A tyrosine sat amid the helical surface of this site, with hydrophobic side chains and several acids for company. It belonged to the target, a bacterial NIF system FeS cluster assembly NifU N-terminal domain-containing protein.

Target sequence: MDRQEAIEFLLDHYENPRNYGPLEEADVSLKGGNPGCADVITMYGRFDEQGRLAQVQWEGEGCTISRAAASYVTELTRGMTAEEIENLSFEDLIEDLGREVVMTRPTCATLALGTLKRGVHEYRMRKLSQQDDAPKQAHEQPQPPQSPQPGSAQ

The starting minibinder had 88 residues in three helices: QARRELYELRTYYVIFRHFERQIARLNRRGGSRSARRSLRRRFRSFQRRFYSLYRRLYYAGRDRGGELGRLFRRYDRAVRQIRRLLDQ

Predicted starting complex, target first:
Amino acid sequence: MDRQEAIEFLLDHYENPRNYGPLEEADVSLKGGNPGCADVITMYGRFDEQGRLAQVQWEGEGCTISRAAASYVTELTRGMTAEEIENLSFEDLIEDLGREVVMTRPTCATLALGTLKRGVHEYRMRKLSQQDDAPKQAHEQPQPPQSPQPGSAQ
Amino acid sequence: QARRELYELRTYYVIFRHFERQIARLNRRGGSRSARRSLRRRFRSFQRRFYSLYRRLYYAGRDRGGELGRLFRRYDRAVRQIRRLLDQ
Repeated sequence: MDRQEAIEFLLDHYENPRNYGPLEEADVSLKGGNPGCADVITMYGRFDEQGRLAQVQWEGEGCTISRAAASYVTELTRGMTAEEIENLSFEDLIEDLGREVVMTRPTCATLALGTLKRGVHEYRMRKLSQQDDAPKQAHEQPQPPQSPQPGSAQ
Repeated sequence: QARRELYELRTYYVIFRHFERQIARLNRRGGSRSARRSLRRRFRSFQRRFYSLYRRLYYAGRDRGGELGRLFRRYDRAVRQIRRLLDQ
């Protein structure tokens, strides 16, 4: 996307948010925010029987970029497993949203995904502690909690 | 309303390019059959939604001046590229 297309994409998701609103009986429900600003985004998720994110929603307040990113993230992550969401790159998200436009506010751009990653990680840990066979799969390492930070952590 | 639906094509285009990067990365690293199968399944879900939207717009007469057809061909080329990468 060129710069103008990225602006139009962000404005569309800001003005027409996808999957907006709370989700009752969610497996994931986590509020995230950025220190020093008013951005507050809550991410909701519910997994199906195959362990895929069947429903994902959000609500909150924030700048154009943080709200557009939340809207887009719900469309991107639907159908992913918990592991796939945890491994989703912040760098790839920035590329999707339009690096030239969002690089001025990277903490806004990554807030929703960072919040969802943390919520999904906590859900995954709960599921593992509830399964007697979880230690037998110890070769799979838990994903570290992801805080919203500019750029790639890896 | 109809303008909003044309904007939705752009969201699918952004997602298709995201899949293209993911699949290319997986191919370079030699990713698992399970990871590839999951990507293929998710891609098919987005593909179905994209073609469903195109059909709705087409039958609603939204192809004035051929703009819908041009957008569809642009995005369908991305879909075909993703299929090719998935078959590696």

All structures and effects on binding were computed, not measured. Each step made replacements in the template, the best design up to that point.

Step 1 combined V14→L, R21→Y and F46→Y, for a large predicted loss. On binder helix 1, R21 had formed salt bridges with target D92 and D96, whereas tyrosine merely rested against D92. Leucine at 14 lost target M1. Although Y46, on binder helix 2, found hydrogen bonds to the target backbone, the pose shifted and other contacts broke.

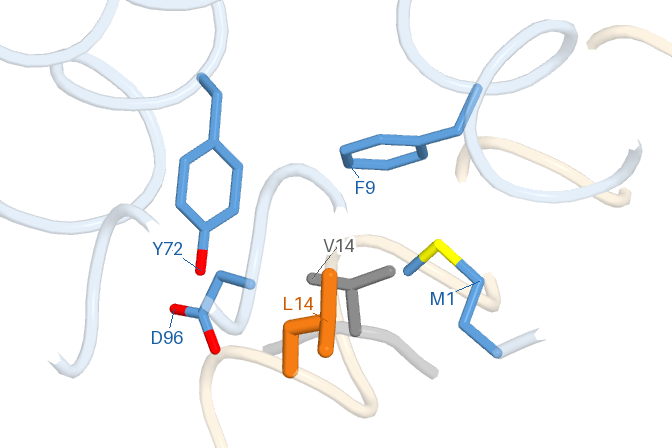
V14→L beside target M1, F9, Y72 and D96, with the old side chain gray, the new one orange and the target's residues blue. Only one of the repeated predictions is pictured each time, with dashes for its possible hydrogen bonds; the description keeps to bonds found in a majority of the models.

In step 2, R17→L, R21→L and R42→L were predicted to weaken binding greatly. Binder R17 had only grazed the target, but R21 had paired with target D92 and D96, and R42 with target E84. The variant could not be placed reliably, plausibly because leucine cannot replace those salt bridges.

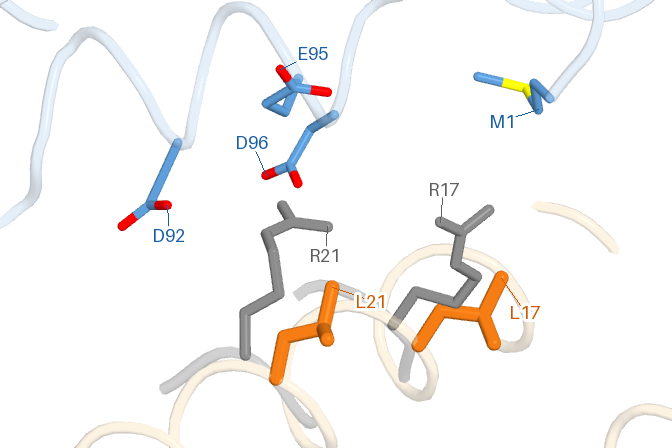
R21→L and R17→L, laid onto the template's pose near target M1, D92, E95 and D96.

With Y7→D, Q22→H and S38→R in step 3, the modelled interface deteriorated sharply. Aspartate put a negative charge beside target D12, where tyrosine had packed, and histidine dropped a hydrogen bond to target D92. The new arginine paired with target E84 in a shifted pose, apparently too little compensation.

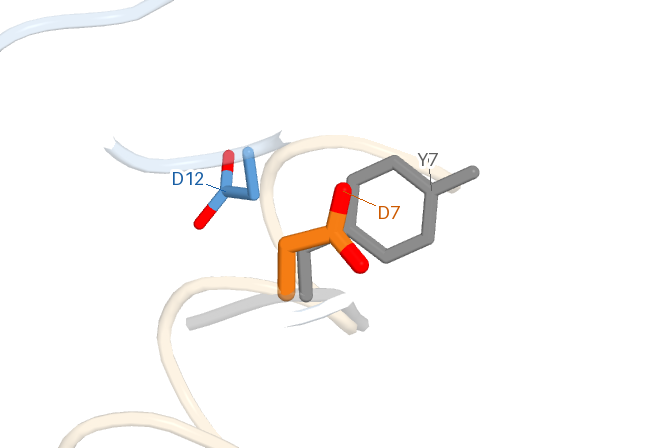
Y7→D beside target D12, with the old binder laid onto the new pose.

Step 4 tried V14→L, R41→P and R42→E, and the predicted loss was large. Leucine no longer reached target Y72 or D96, while glutamate exchanged target E84 for R52 as a salt-bridge partner. Proline gave up the contacts with target R52 and G79 and may also have strained helix 2.

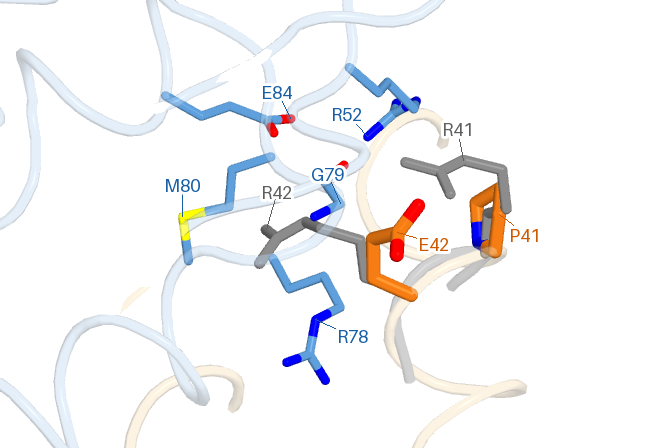
R42→E and R41→P near target R52, G79, M80 and E84.

R4→Y and R21→M, in step 5, were predicted to weaken binding. Tyrosine still touched target N16 and methionine target D92, but the arginines' hydrogen bonds and salt bridges were gone. Packing alone seemed a poor match for these polar partners.

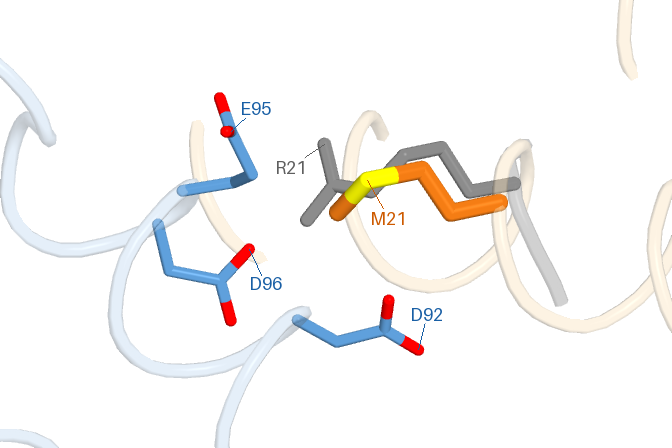
R21→M beside target D92, E95 and D96.

Step 6 paired R10→Q with I15→M and gave a predicted loss. Methionine added target L76 to the contacts of position 15, but glutamine surrendered both a salt bridge to target E8 and packing against target F9, perhaps the costlier change.

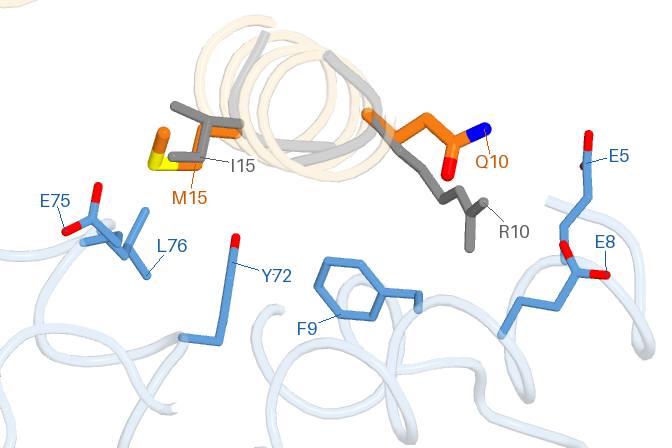
R10→Q and I15→M near target E8, F9, Y72, E75 and L76.

After R17→Y and H18→F in step 7, the modelled interface deteriorated severely, leaving no dependable pose. Binder H18 had lain against target L76 while hydrogen bonding to target D96. Phenylalanine offers a ring without that polar group, a likely problem, though the two replacements were not separated.

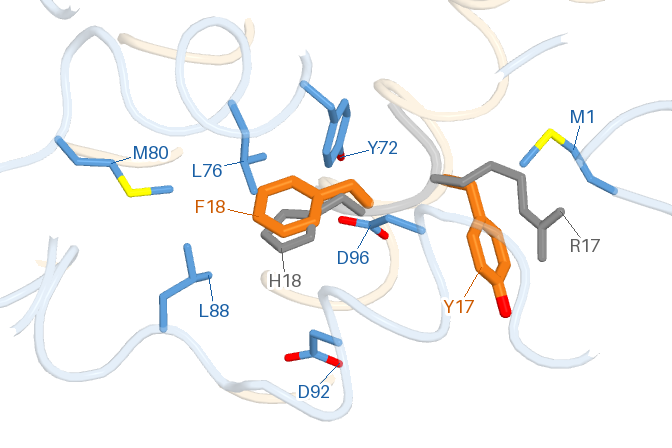
H18→F and R17→Y, laid onto the template's pose near target M1, L76, D92 and D96.

Step 8, T11→D with R42→G, brought a large predicted loss, and the binder's placement became uncertain. Threonine had hydrogen bonded to target H13, and aspartate there may have been repelled by nearby target D12. Glycine removed the side chain that had reached target E84, and it also tends to loosen helices.

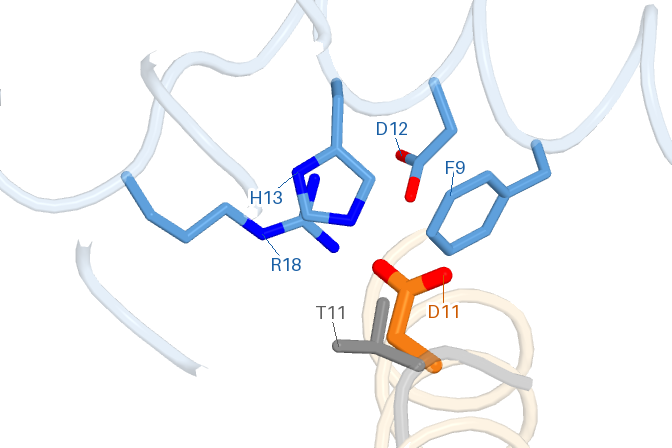
T11→D, laid onto the template's pose near target F9, D12, H13 and R18.

Step 9, R4→Q with R42→N, brought a predicted gain. Glutamine let go of target N16, while asparagine hydrogen bonded to both target R52 and E84. A neutral amide can accept from one and donate to the other, which probably suited this spot of mixed charge. Binder I15 and F46 also gained contact with target L76. This design became the template.

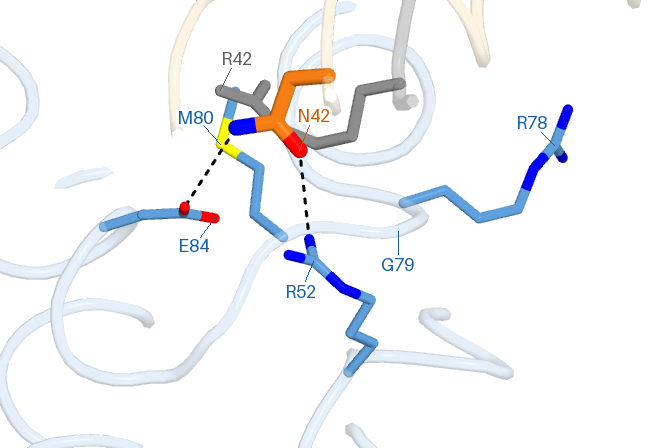
R42→N near target R52, G79, M80 and E84.

In step 10, R10→I, I15→V and R25→V were predicted to weaken binding markedly. Salt bridges to target E8 and D92 disappeared with the arginines. Binder I15 had spanned target Y72, E75 and L76, but the shorter valine reached only Y72.

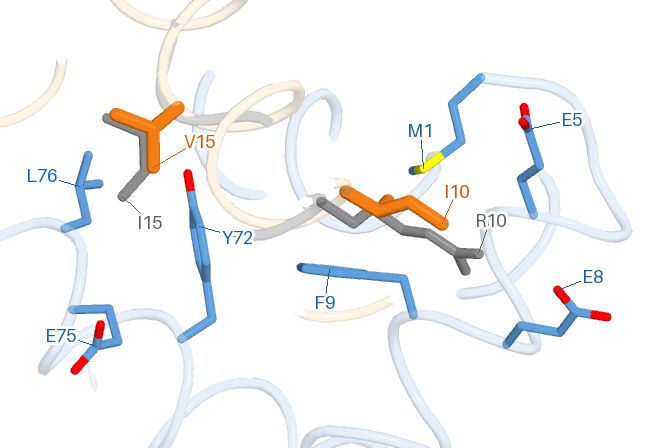
I15→V and R10→I near target E8, F9, Y72, E75 and L76.

T11→I, H18→Y and F46→L made up step 11, a large predicted loss with no trustworthy pose. Isoleucine lacked the hydroxyl for threonine's bond to target H13, and tyrosine may have been too long for histidine's place between target L76 and D96.

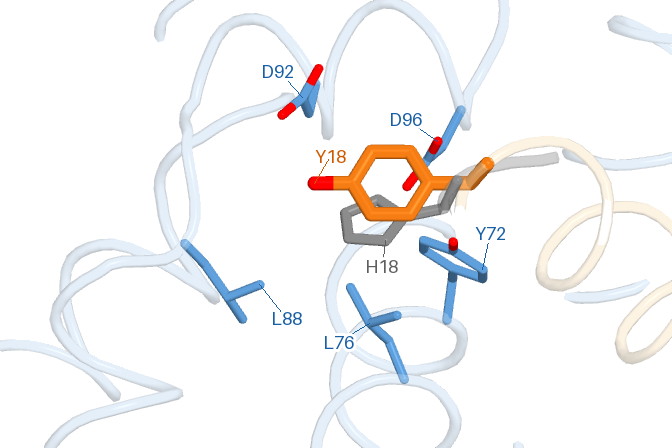
H18→Y, laid onto the template's pose near target Y72, L76, L88, D92 and D96.

With E8→Q and R41→Q in step 12, the modelled interface improved. Binder position 8 traded a salt bridge with target R18 for hydrogen bonds to both target R18 and E75. At 41, a positive charge close to target R52 gave way to a hydrogen bond with it, presumably easing repulsion. Both glutamines entered the template.

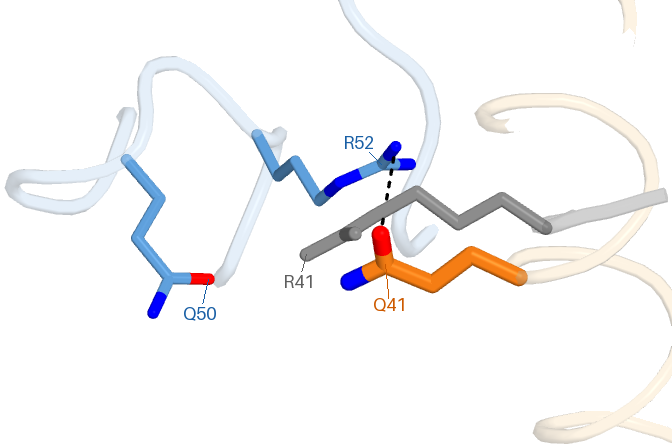
R41→Q beside target Q50 and R52.

Step 13 introduced Y7→Q, R10→F and Q81→R, which were predicted to strengthen binding. Phenylalanine abandoned the salt bridge to target E8 but settled against target M1, E5 and F9. Covering that partly hydrophobic patch was the likeliest cause, since position 7 simply stayed against target D12 and position 81 had no stable partner. All three were carried forward.

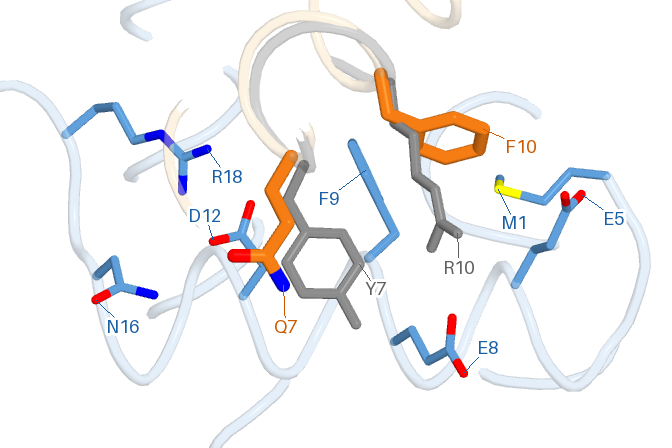
R10→F and Y7→Q near target M1, E5, E8, F9 and D12.

R36→K, R64→D and A78→L, in step 14, left predicted binding about the same. None of these positions engaged the target consistently before or after, and the template was retained.

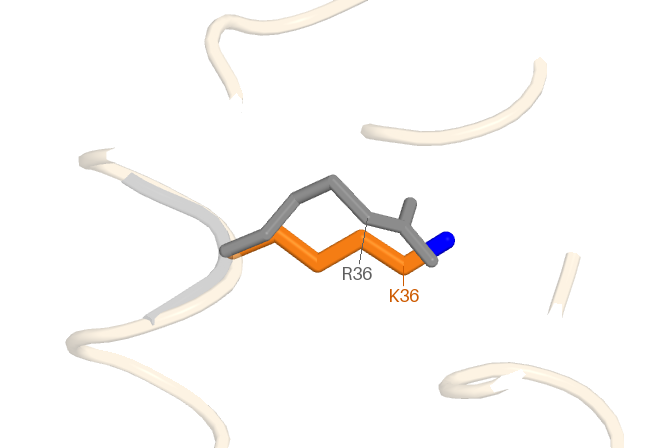
R36→K, with the old binder laid onto the new pose and no target residue close enough to draw.

Step 15 tested N42→D and F46→L, and the modelled interface deteriorated badly. Aspartate formed a salt bridge with target R52 but lost target E84, which it would be expected to repel, and binder Q41 came away from target R52. Leucine lost the faint contacts that F46 had kept. As in step 4, an acid at 42 accompanied a loss despite a new ion pair.

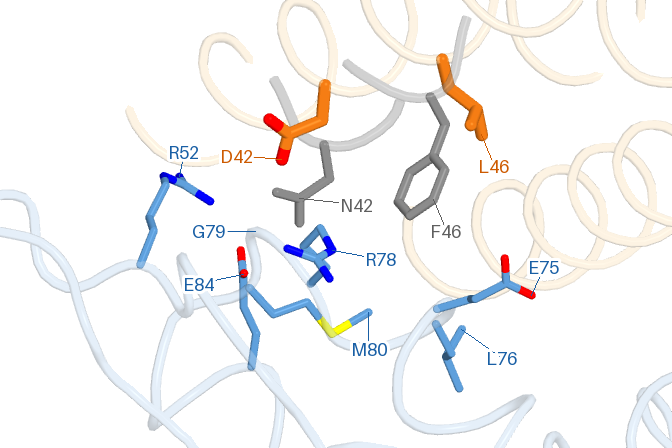
N42→D and F46→L near target R52, E75, L76, R78 and E84.

In step 16, Q7→G, R36→K and R70→E made little predicted difference and were not kept. Glycine only brushed target D12, suggesting that glutamine's packing there had mattered little. The other two positions had no lasting contact with the target.

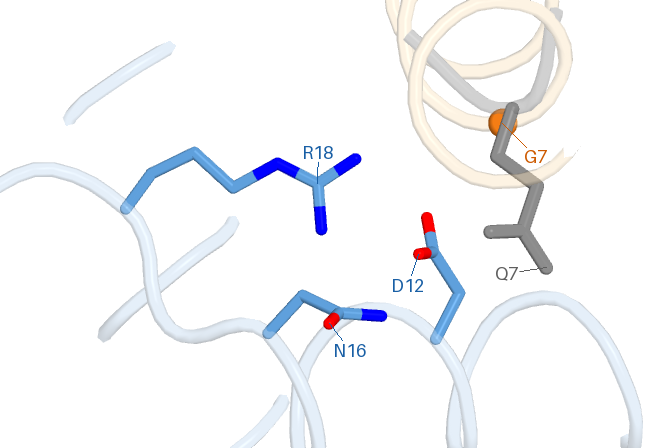
Q7→G near target D12, N16 and R18.

Step 17 combined Q4→F and Q8→E, for a predicted loss. In this template binder Q4 hydrogen bonded to target N16, a contact that phenylalanine lost. Glutamate restored the salt bridge to target R18, but set a negative charge beside target E75, where glutamine had bonded. Either could have contributed.

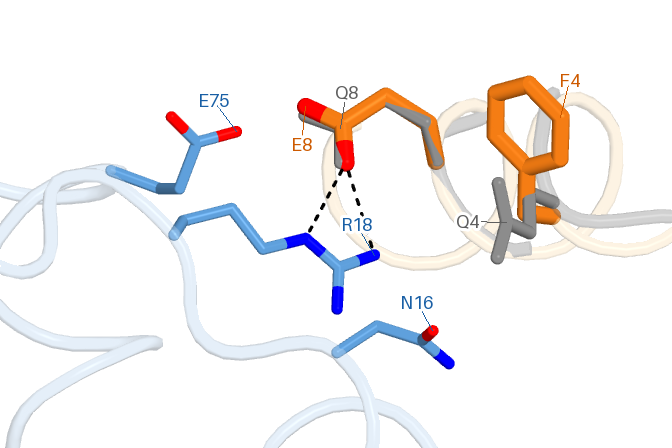
Q8→E and Q4→F near target N16, R18 and E75.

The best design overall was the template from step 13, a large predicted gain over the start with a confidently modelled interface. It carried R4→Q, Y7→Q, E8→Q, R10→F, R41→Q, R42→N and Q81→R.

Final sequence: QARQELQQLFTYYVIFRHFERQIARLNRRGGSRSARRSLRQNFRSFQRRFYSLYRRLYYAGRDRGGELGRLFRRYDRAVRRIRRLLDQ

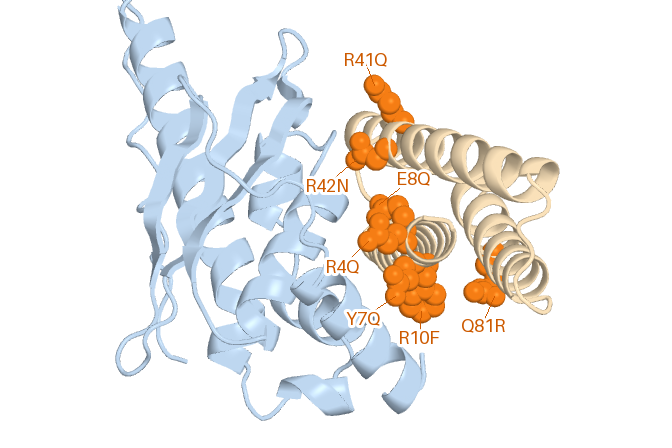
The final complex, with the target pale blue, the binder pale orange and the side chains that differ from the start as orange spheres.

Because replacements came in groups, the preferences of single positions remained inferences. Along binder helix 1, the predictions favored a hydrophobic ridge of F10, V14 and I15 against target M1, F9, Y72 and L76. Around it they favored T11 and H18 hydrogen bonding to target H13 and D96, and positive R21 and R25 facing the acidic patch around target D92. Designs with leucine at 14, valine at 15, a larger ring at 18 or an uncharged residue at 21 all fared worse.

Where the target mixed its charges, the predictions favored neutral amides: binder Q8 between target R18 and E75, and binder Q41 and N42 at the target's R52 and E84 patch. The thing to avoid there was a charged side chain that paired with one neighbour while opposing the other.